# Fitting an antibody to single-stranded DNA-binding protein

The surface this antibody covers on single-stranded DNA-binding protein consists of several strands and two loops, with acidic and basic side chains scattered among them. Every structure and binding effect described here comes from computation, not measurement.

The target sequence is: MRTGFYIVGVLKGYKASTFTNRDTGEVKDKHNIGIQLQDPDGYGGYNTTTQEIKVDERCINEGFKRTIQQHKDKLVMILVYPREWAMDGGRKGITYNFDENSMIQPIDENK

The starting antibody Fv is: VH: QITLKESGPTLVKPTQTLTLTCTVSGFSLTKDEIHWIRQPPGKALEWLGVIFAKDNKNYNAAFMSRLTITKDNSKNQVVLTMNNMDPVDTATYYCARLPNEYSPSAYWGQGTLVTVSS VL: DIQMTQSPSSLSASVGDRVTITCKASQDITATLAWYQQKPGKAPKLLIYDADNRATGVPDRFSGSGYGTDFTFTISSLQPEDIATYFCQQSASKSITFGQGTKLEIK

The two are predicted to dock like this:
Amino acid sequence: MRTGFYIVGVLKGYKASTFTNRDTGEVKDKHNIGIQLQDPDGYGGYNTTTQEIKVDERCINEGFKRTIQQHKDKLVMILVYPREWAMDGGRKGITYNFDENSMIQPIDENK
Amino acid sequence: QITLKESGPTLVKPTQTLTLTCTVSGFSLTKDEIHWIRQPPGKALEWLGVIFAKDNKNYNAAFMSRLTITKDNSKNQVVLTMNNMDPVDTATYYCARLPNEYSPSAYWGQGTLVTVSS
Amino acid sequence: DIQMTQSPSSLSASVGDRVTITCKASQDITATLAWYQQKPGKAPKLLIYDADNRATGVPDRFSGSGYGTDFTFTISSLQPEDIATYFCQQSASKSITFGQGTKLEIK
């Protein structure tokens, strides 16, 4: 098992969209995995959110898509590579990256 | 704190040139892009164009013959120039930062109503 | 240009109702669609980006779905403060286009 950052949650699927490259003005593809997380609300319940994981386009193939479909709506752990970003004016966050070294593992809930 | 504010004339005569200035605060125009969008009264939003961090521009084809977007990074200002105004160009004009590859955040100015009439 | 056809053009509903608005693109835009709320006299506020991601600070009752050409925006339980006009927006091409808007009223 490789060491690193893992996101544990319910796999929601894969989504493609586009953005405009700010240097060239050309439209480019982006690819994301959605993973649903549950955070305690402090009252014994949960809030759910969907975290996006940015997928390197070189990972997009039929094997990847089949893996996503096989584990859709199931609890998984995903090895990711976090990268911080910041904008002037205090907006900042983390992008979680999935590349050729990443993996998706199902978690058996038999406990 | 990020803010955007449009300024310029609120009344323009037909055939005149409109010049609007968007003053931004809380981020650098060398690192982000600004869009211009307008909304005629009671109608849909119309995208006019964008100026990117490195001065590349995309314009709406319907307006690009009379539209120019420029900026001054040192003043944090983006300027919209629109020639040959017509009464159908009466609208509220917005500058905005829209979601992009670096951040999903959106920030809009409050808008300025520009009326085109004799 | 990619045309965005939004329906219905207006809608009246009661507090607590589930509200659904649709947007159809003239060509495949993948998931590159946003939903905005605009209250009278105010600038639009982003609610949903990339078809189904809620923007920061947006309540859970707002959601989006869809891919390709057919998109849906849903308010799961309408609140009084949700009176507004709602717009979809595509950014899949160099030109951005908006839907015509849906005016939402409370009965």
């Amino acid at each position: 098992m490789r060491t690193g950052f893992y996101i544990v949650g319910v796999l929601k699927g894969y989504k493609a969209s586009t953005f405009t490259n700010r240097d060239t003005g050309e439209v480019k593809d982006k690819h994301n995995i959605g993973i649903q997380l549950q955070d305690p609300d402090g009252y014994g319940g949960y809030n759910t959110t969907t975290q996006e994981i940015k997928v390197d386009e070189r990972c997009i193939n039929e094997g990847f898509k089949r893996t996503i479909q096989q584990h859709k709506d199931k609890l998984v752990m995903i090895l990711v590579y976090p990268r911080e970003w910041a904008m002037d004016g205090g907006r900042k966050g983390i992008t979680y990256n999935f590349d050729e070294n990443s993996m998706i593992q199902p978690i058996d809930e038999n406990k | 704190q990020i803010t955007l504010k449009e300024s310029g004339p609120t009344l323009v005569k037909p055939t005149q040139t409109l010049t609007l200035t968007c003053t931004v605060s809380g981020f650098s125009l060398t690192k982000d892009e600004i869009h211009w969008i307008r909304q005629p009264p009671g109608k849909a939003l119309e995208w006019l164009g964008v100026i990117f961090a490195k001065d590349n521009k995309n314009y709406n084809a319907a307006f690009m013959s009379r539209l120019t977007i420029t900026k001054d990074n040192s003043k944090n200002q983006v300027v919209l120039t629109m020639n040959n105004m017509d009464p159908v160009d009466t609208a509220t004009y917005y500058c905005a930062r829209l979601p992009n590859e670096y951040s999903p955040s959106a920030y809009w100015g409050q808008g300025t109503l520009v009326t085109v009439s004799s | 240009d990619i045309q965005m056809t939004q329906s219905p053009s207006s809608l009246s509903a009661s507090v607590g109702d589930r509200v659904t608005i649709t947007c159809k693109a003239s060509q495949d835009i993948t998931a590159t669609l946003a939903w905005y709320q605009q209250k009278p006299g105010k600038a639009p506020k982003l609610l949903i980006y990339d078809a189904d991601n809620r923007a920061t600070g947006v309540p859970d009752r707002f959601s989006g779905s869809g891919y390709g050409t057919d998109f849906t925006f849903t308010i799961s339980s309408l609140q009084p403060e949700d009176i507004a006009t709602y717009f979809c927006q595509q950014s899949a091409s160099k030109s951005i286009t908006f839907g015509q808007g849906t005016k939402l009223e409370i009965k």

Numbering is sequential along each chain, and antibody residues are marked heavy or light. Each step edits the incumbent, the best design so far, and is compared with it.

## The heavy chain's rim

What does heavy Tyr107→Phe do in CDR-H3? It is predicted to be harmless but brings no gain, so the incumbent stays. The tyrosine only grazes target Arg91 and the phenylalanine makes no lasting contact, suggesting that the hydroxyl matters little.

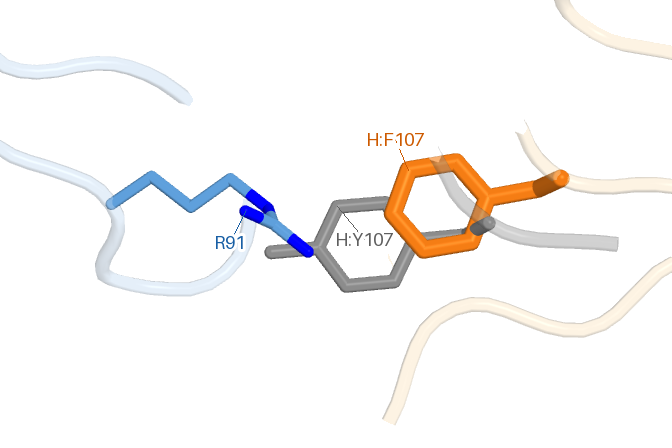
Heavy Tyr107→Phe near target Arg91, with the old side chain gray, the new one orange and the target blue. Dashes in these pictures mark polar contacts in a single prediction; the discussion ignores those that don't recur across predictions.

How does heavy Lys54→Arg/Tyr107→Trp fare? The pair ranks worse. Heavy Lys54 in CDR-H2 rests against target Asp23, but the variant cannot be placed reliably. Both side chains grow, and either could be responsible.

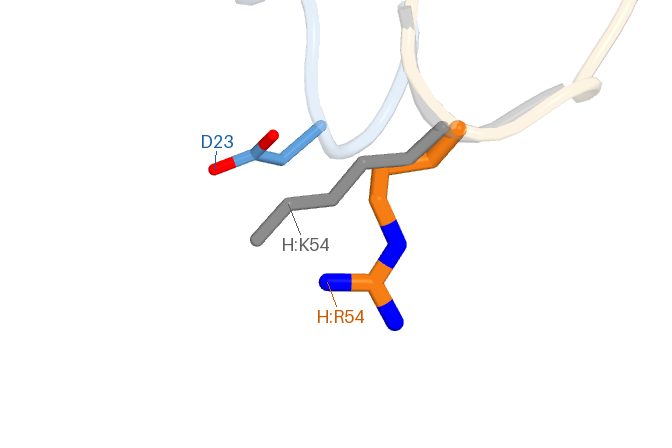
Heavy Lys54→Arg beside target Asp23, with the variant laid onto the earlier pose.

## The light chain along the strands

What follows from light Asp50→His in CDR-L2? The predicted effect is negative. The aspartate, though near target Glu52, forms a salt bridge with target Lys30, and its backbone bonds to target Lys15. The variant has no dependable pose, so the lost charge pair is only a plausible cause.

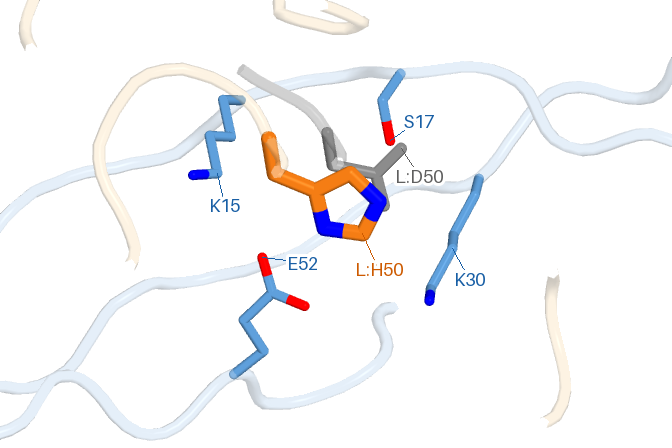
Light Asp50→His among target Lys15, Ser17, Lys30 and Glu52.

And light Ser91→Glu in CDR-L3? This is a predicted loss. The serine just brushes target Thr18, and a longer, charged side chain may not fit there, although the variant's placement is too uncertain to tell.

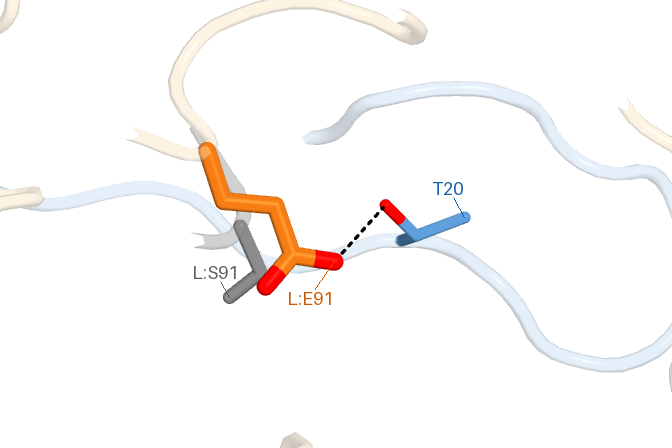
Light Ser91→Glu near target Thr20.

## CDR-H1 and CDR-H2 at the target's loops

Does heavy Ser28→His in CDR-H1 make a difference? It ranks about the same and is not kept. Either residue only skims target Asp88, as expected of a peripheral position.

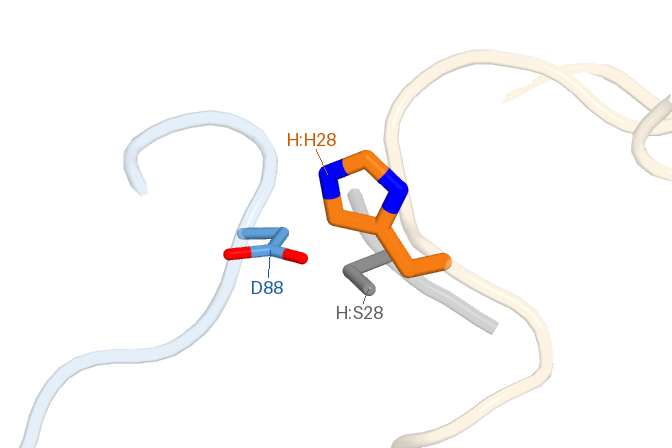
Heavy Ser28→His beside target Asp88.

What happens when heavy Lys31→Asp reverses a charge in the same CDR? The predicted gain is large, and the variant becomes the incumbent. The lysine offers only a backbone hydrogen bond to target Arg22. The aspartate keeps it, nestles against target Met87, Gly89 and Arg91, and hydrogen-bonds to the backbone of target Gly89, Gly90 and Arg91. Heavy Tyr102 also moves from target Arg22 to Trp85. A short carboxylate can gather several backbone NH groups, which probably suits this glycine-rich loop.

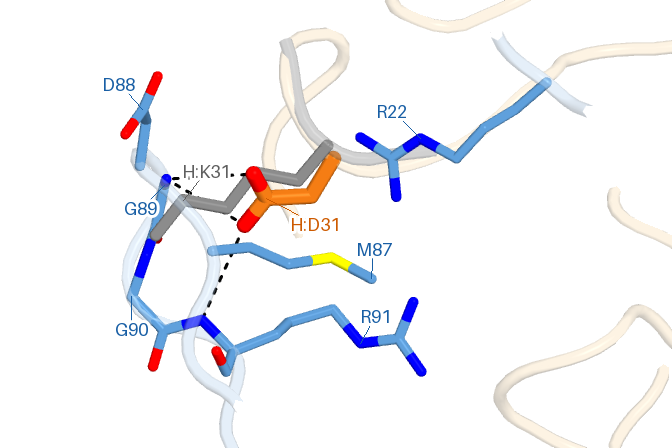
Heavy Lys31→Asp with target Arg22 and Met87 through Arg91, the old binder laid onto the new pose.

Where does heavy Asn56→Val in CDR-H2 leave the design? It ranks better and is carried forward. In this comparison both residues lightly touch target Arg22 through Gly25, so the contacts do not explain the improvement.

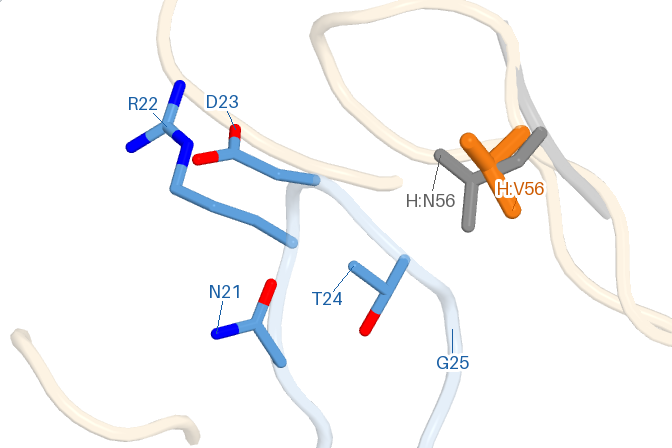
Heavy Asn56→Val alongside target Asn21 through Gly25.

What comes of exchanging rings nearby, with heavy Phe52→His? The edit is predicted to be harmful. Phenylalanine lies against target Thr20, Arg22 and Gly25, whereas histidine trades Thr20 for Asp23. Hydrogen bonds rearrange, with two appearing while those from heavy Thr30 and Asn58 disappear. The larger, less polar ring seems to seat this loop better.

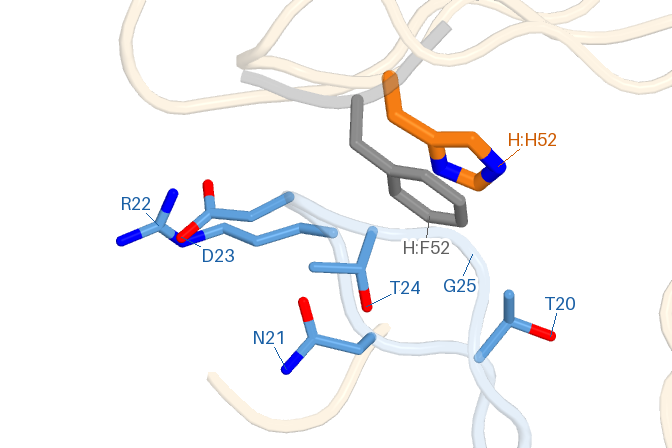
Heavy Phe52→His against target Thr20 through Gly25.

## Charges and rings across both chains

How does light Asn53→Glu in CDR-L2 compare? The variant is expected to be a weaker binder. Asparagine hydrogen-bonds to both target Lys15 and Glu52. Glutamate forms a salt bridge with the first but brings like charge near the second, so a neutral amide may serve this mixed pair better.

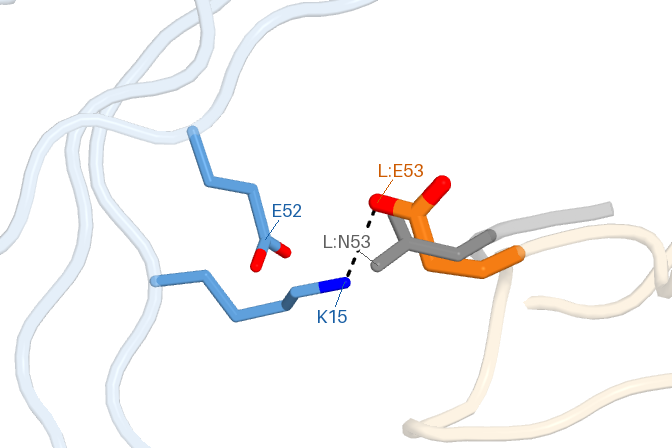
Light Asn53→Glu with target Lys15 and Glu52.

What about heavy Asp32→Lys/light Lys94→Arg? This step ranks far worse. In the incumbent, heavy Asp32 in CDR-H1 pairs with target Arg91, and light Lys94 in CDR-L3 with target Glu26. Repulsion from that arginine is plausible, but with two edits and no trustworthy pose, neither can be singled out.

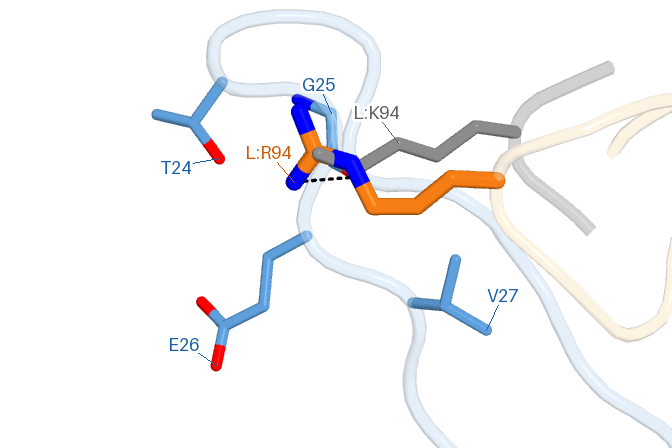
Light Lys94→Arg near target Thr24 through Val27.

Suppose two side chains shrink, through heavy Phe52→Val/Arg97→Ser? The predicted loss is large. Valine scarcely reaches target Arg22, giving up the ring's packing, while serine in CDR-H3 removes a like charge near target Arg91 but holds no contact. The pose shifts and heavy Tyr102 leaves target Trp85. Lost packing would fit the histidine result, though the serine may contribute.

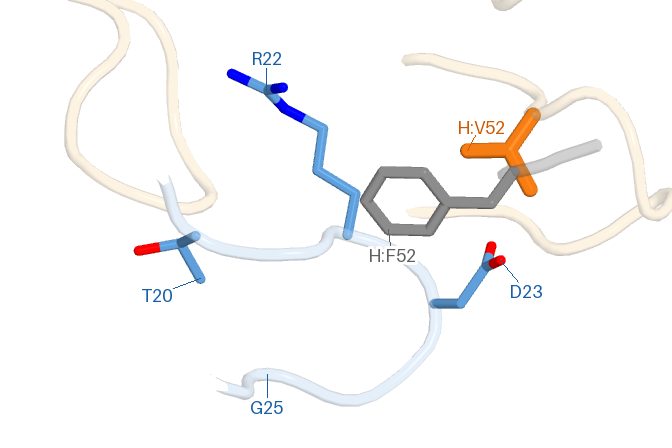
Heavy Phe52→Val with target Thr20, Arg22, Asp23 and Gly25.

What does heavy Asp32→Asn do by itself? It ranks worse. The amide has nearly the same shape, yet loses the salt bridge to target Arg91 and merely grazes target Arg22. Neighbouring heavy Asp31 also loses part of its hold on the loop, suggesting that the charge helps position both residues.

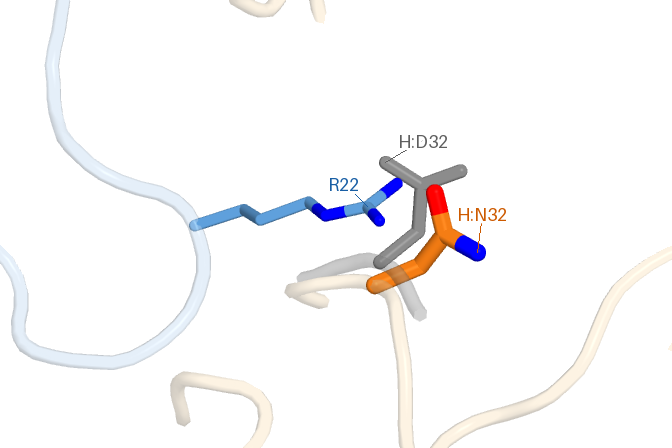
Heavy Asp32→Asn near target Arg22, the old binder laid onto the new pose.

How is an extra methylene received in CDR-L2, with light Asp52→Glu? The predicted effect is strongly negative. Both acids form a salt bridge with target Lys15. Farther away, heavy Thr30 and Asp31 each lose a hydrogen bond while heavy Glu33 and Val56 gain contacts. The added length may nudge the antibody, but the contacts do not clearly explain so large a drop.

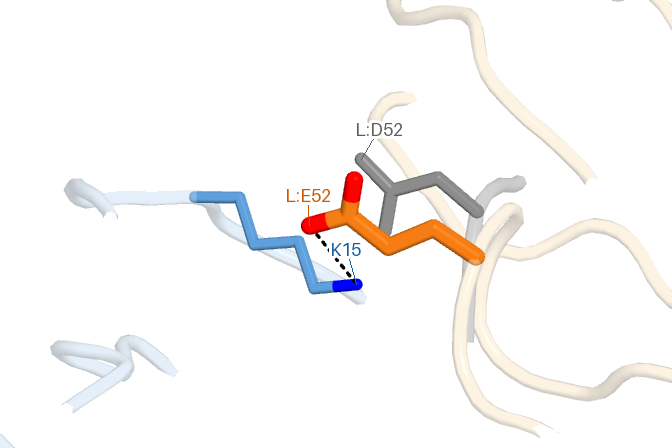
Light Asp52→Glu beside target Lys15.

What if CDR-H1 takes a ring, as in heavy Asp32→Tyr? This is predicted to be harmful. Tyrosine leans on target Met87 in place of the salt bridge to target Arg91, and heavy Asp31 loses its bonds to target Gly90 and Arg91, though other bonds form. As with asparagine, the missing charge is the likely cost.

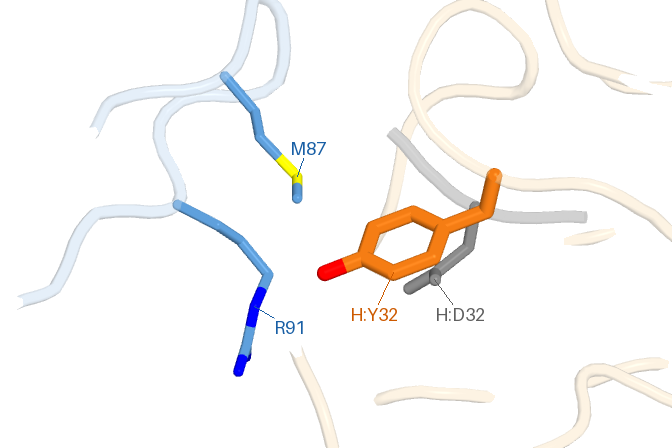
Heavy Asp32→Tyr with target Met87 and Arg91.

## CDR-H3 and the light chain's loops

What do two added acids bring, in heavy Tyr102→Asp/light Asn53→Asp? The variant is expected to be a much weaker binder. Heavy Asp102 in CDR-H3 keeps target Met87 and pairs with target Arg22, but gives up the tyrosine's contacts with target Trp85 and Arg91 as the pose shifts. Light Asp53, like glutamate earlier, pairs with target Lys15 while approaching the like charge of target Glu52. Both edits may contribute.

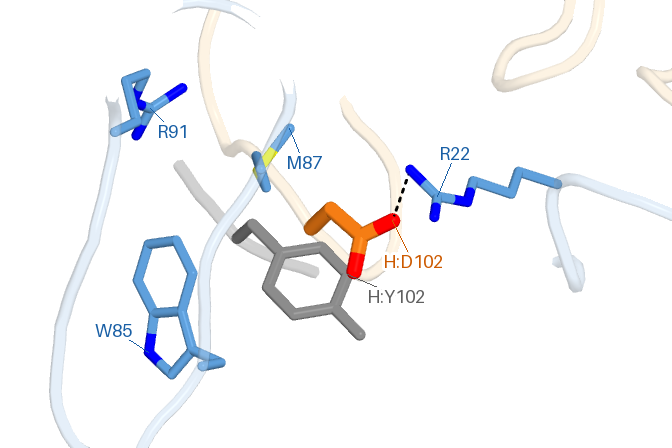
Heavy Tyr102→Asp among target Arg22, Trp85, Met87 and Arg91.

And an acid with a base, heavy Ser103→Asp/light Thr30→Lys? The pair is predicted to be helpful and joins the incumbent. Two glancing contacts become salt bridges: heavy Asp103 in CDR-H3 reaches target Arg91, and light Lys30 in CDR-L1 reaches target Asp29 while resting on target Ala16. Both complement the local charge, but their shares cannot be separated.

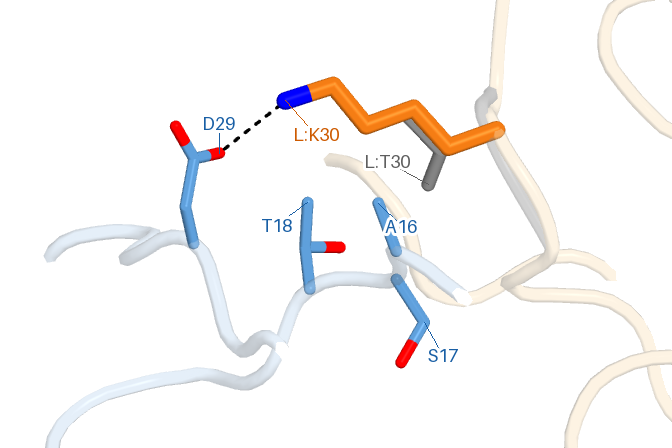
Light Thr30→Lys with target Ala16, Ser17, Thr18 and Asp29.

How does heavy Tyr102→Asp fare alone on this incumbent? It ranks worse. The aspartate still touches target Trp85 and Met87 and adds a salt bridge to target Arg22, but heavy Asp31 loses its bonds to target Gly90 and Arg91. The ring may brace the loop in a way a small acid cannot.

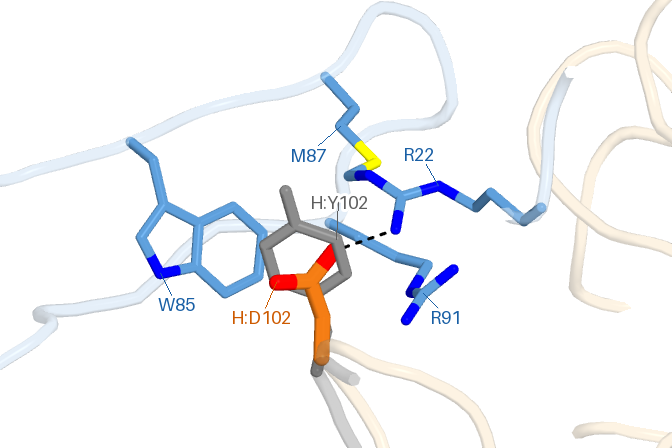
Heavy Tyr102→Asp with target Arg22, Trp85, Met87 and Arg91.

## The whole interface

The best design carries heavy Lys31→Asp/Asn56→Val/Ser103→Asp and light Thr30→Lys. It ranks far better than the start, and its interface is predicted with confidence.

Its sequence is: VH: QITLKESGPTLVKPTQTLTLTCTVSGFSLTDDEIHWIRQPPGKALEWLGVIFAKDVKNYNAAFMSRLTITKDNSKNQVVLTMNNMDPVDTATYYCARLPNEYDPSAYWGQGTLVTVSS VL: DIQMTQSPSSLSASVGDRVTITCKASQDIKATLAWYQQKPGKAPKLLIYDADNRATGVPDRFSGSGYGTDFTFTISSLQPEDIATYFCQQSASKSITFGQGTKLEIK

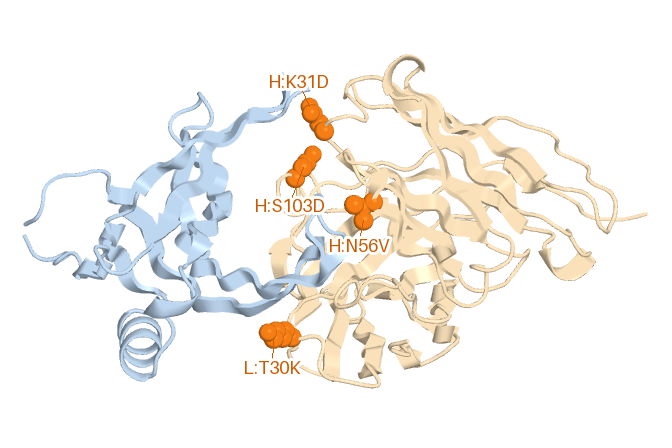
The final complex, with the target pale blue, the binder pale orange and side chains that differ from the start as orange spheres.

The predictions favor short acids at the target loop leading into Arg91: heavy Asp31 for its backbone, and heavy Asp32 and probably Asp103 for the arginine's charge. They favor aromatic rings at heavy 52, against target Thr20, Arg22 and Gly25, and at heavy 102, against target Trp85 and Met87. Valine is preferred at heavy 56, where it rests on target Thr24 in the final model.

Along the strands, they favor light Asp50 and Asp52 facing target Lys30 and Lys15, a neutral amide at light 53 and, as part of a paired edit, light Lys30 facing target Asp29. They argue against acids at light 53, light 91 or heavy 102, against lengthening light Asp52, and against removing the charge of heavy Asp32. In these models, a new salt bridge is a poor trade when heavy Asp31 loses part of its hold on the target's backbone.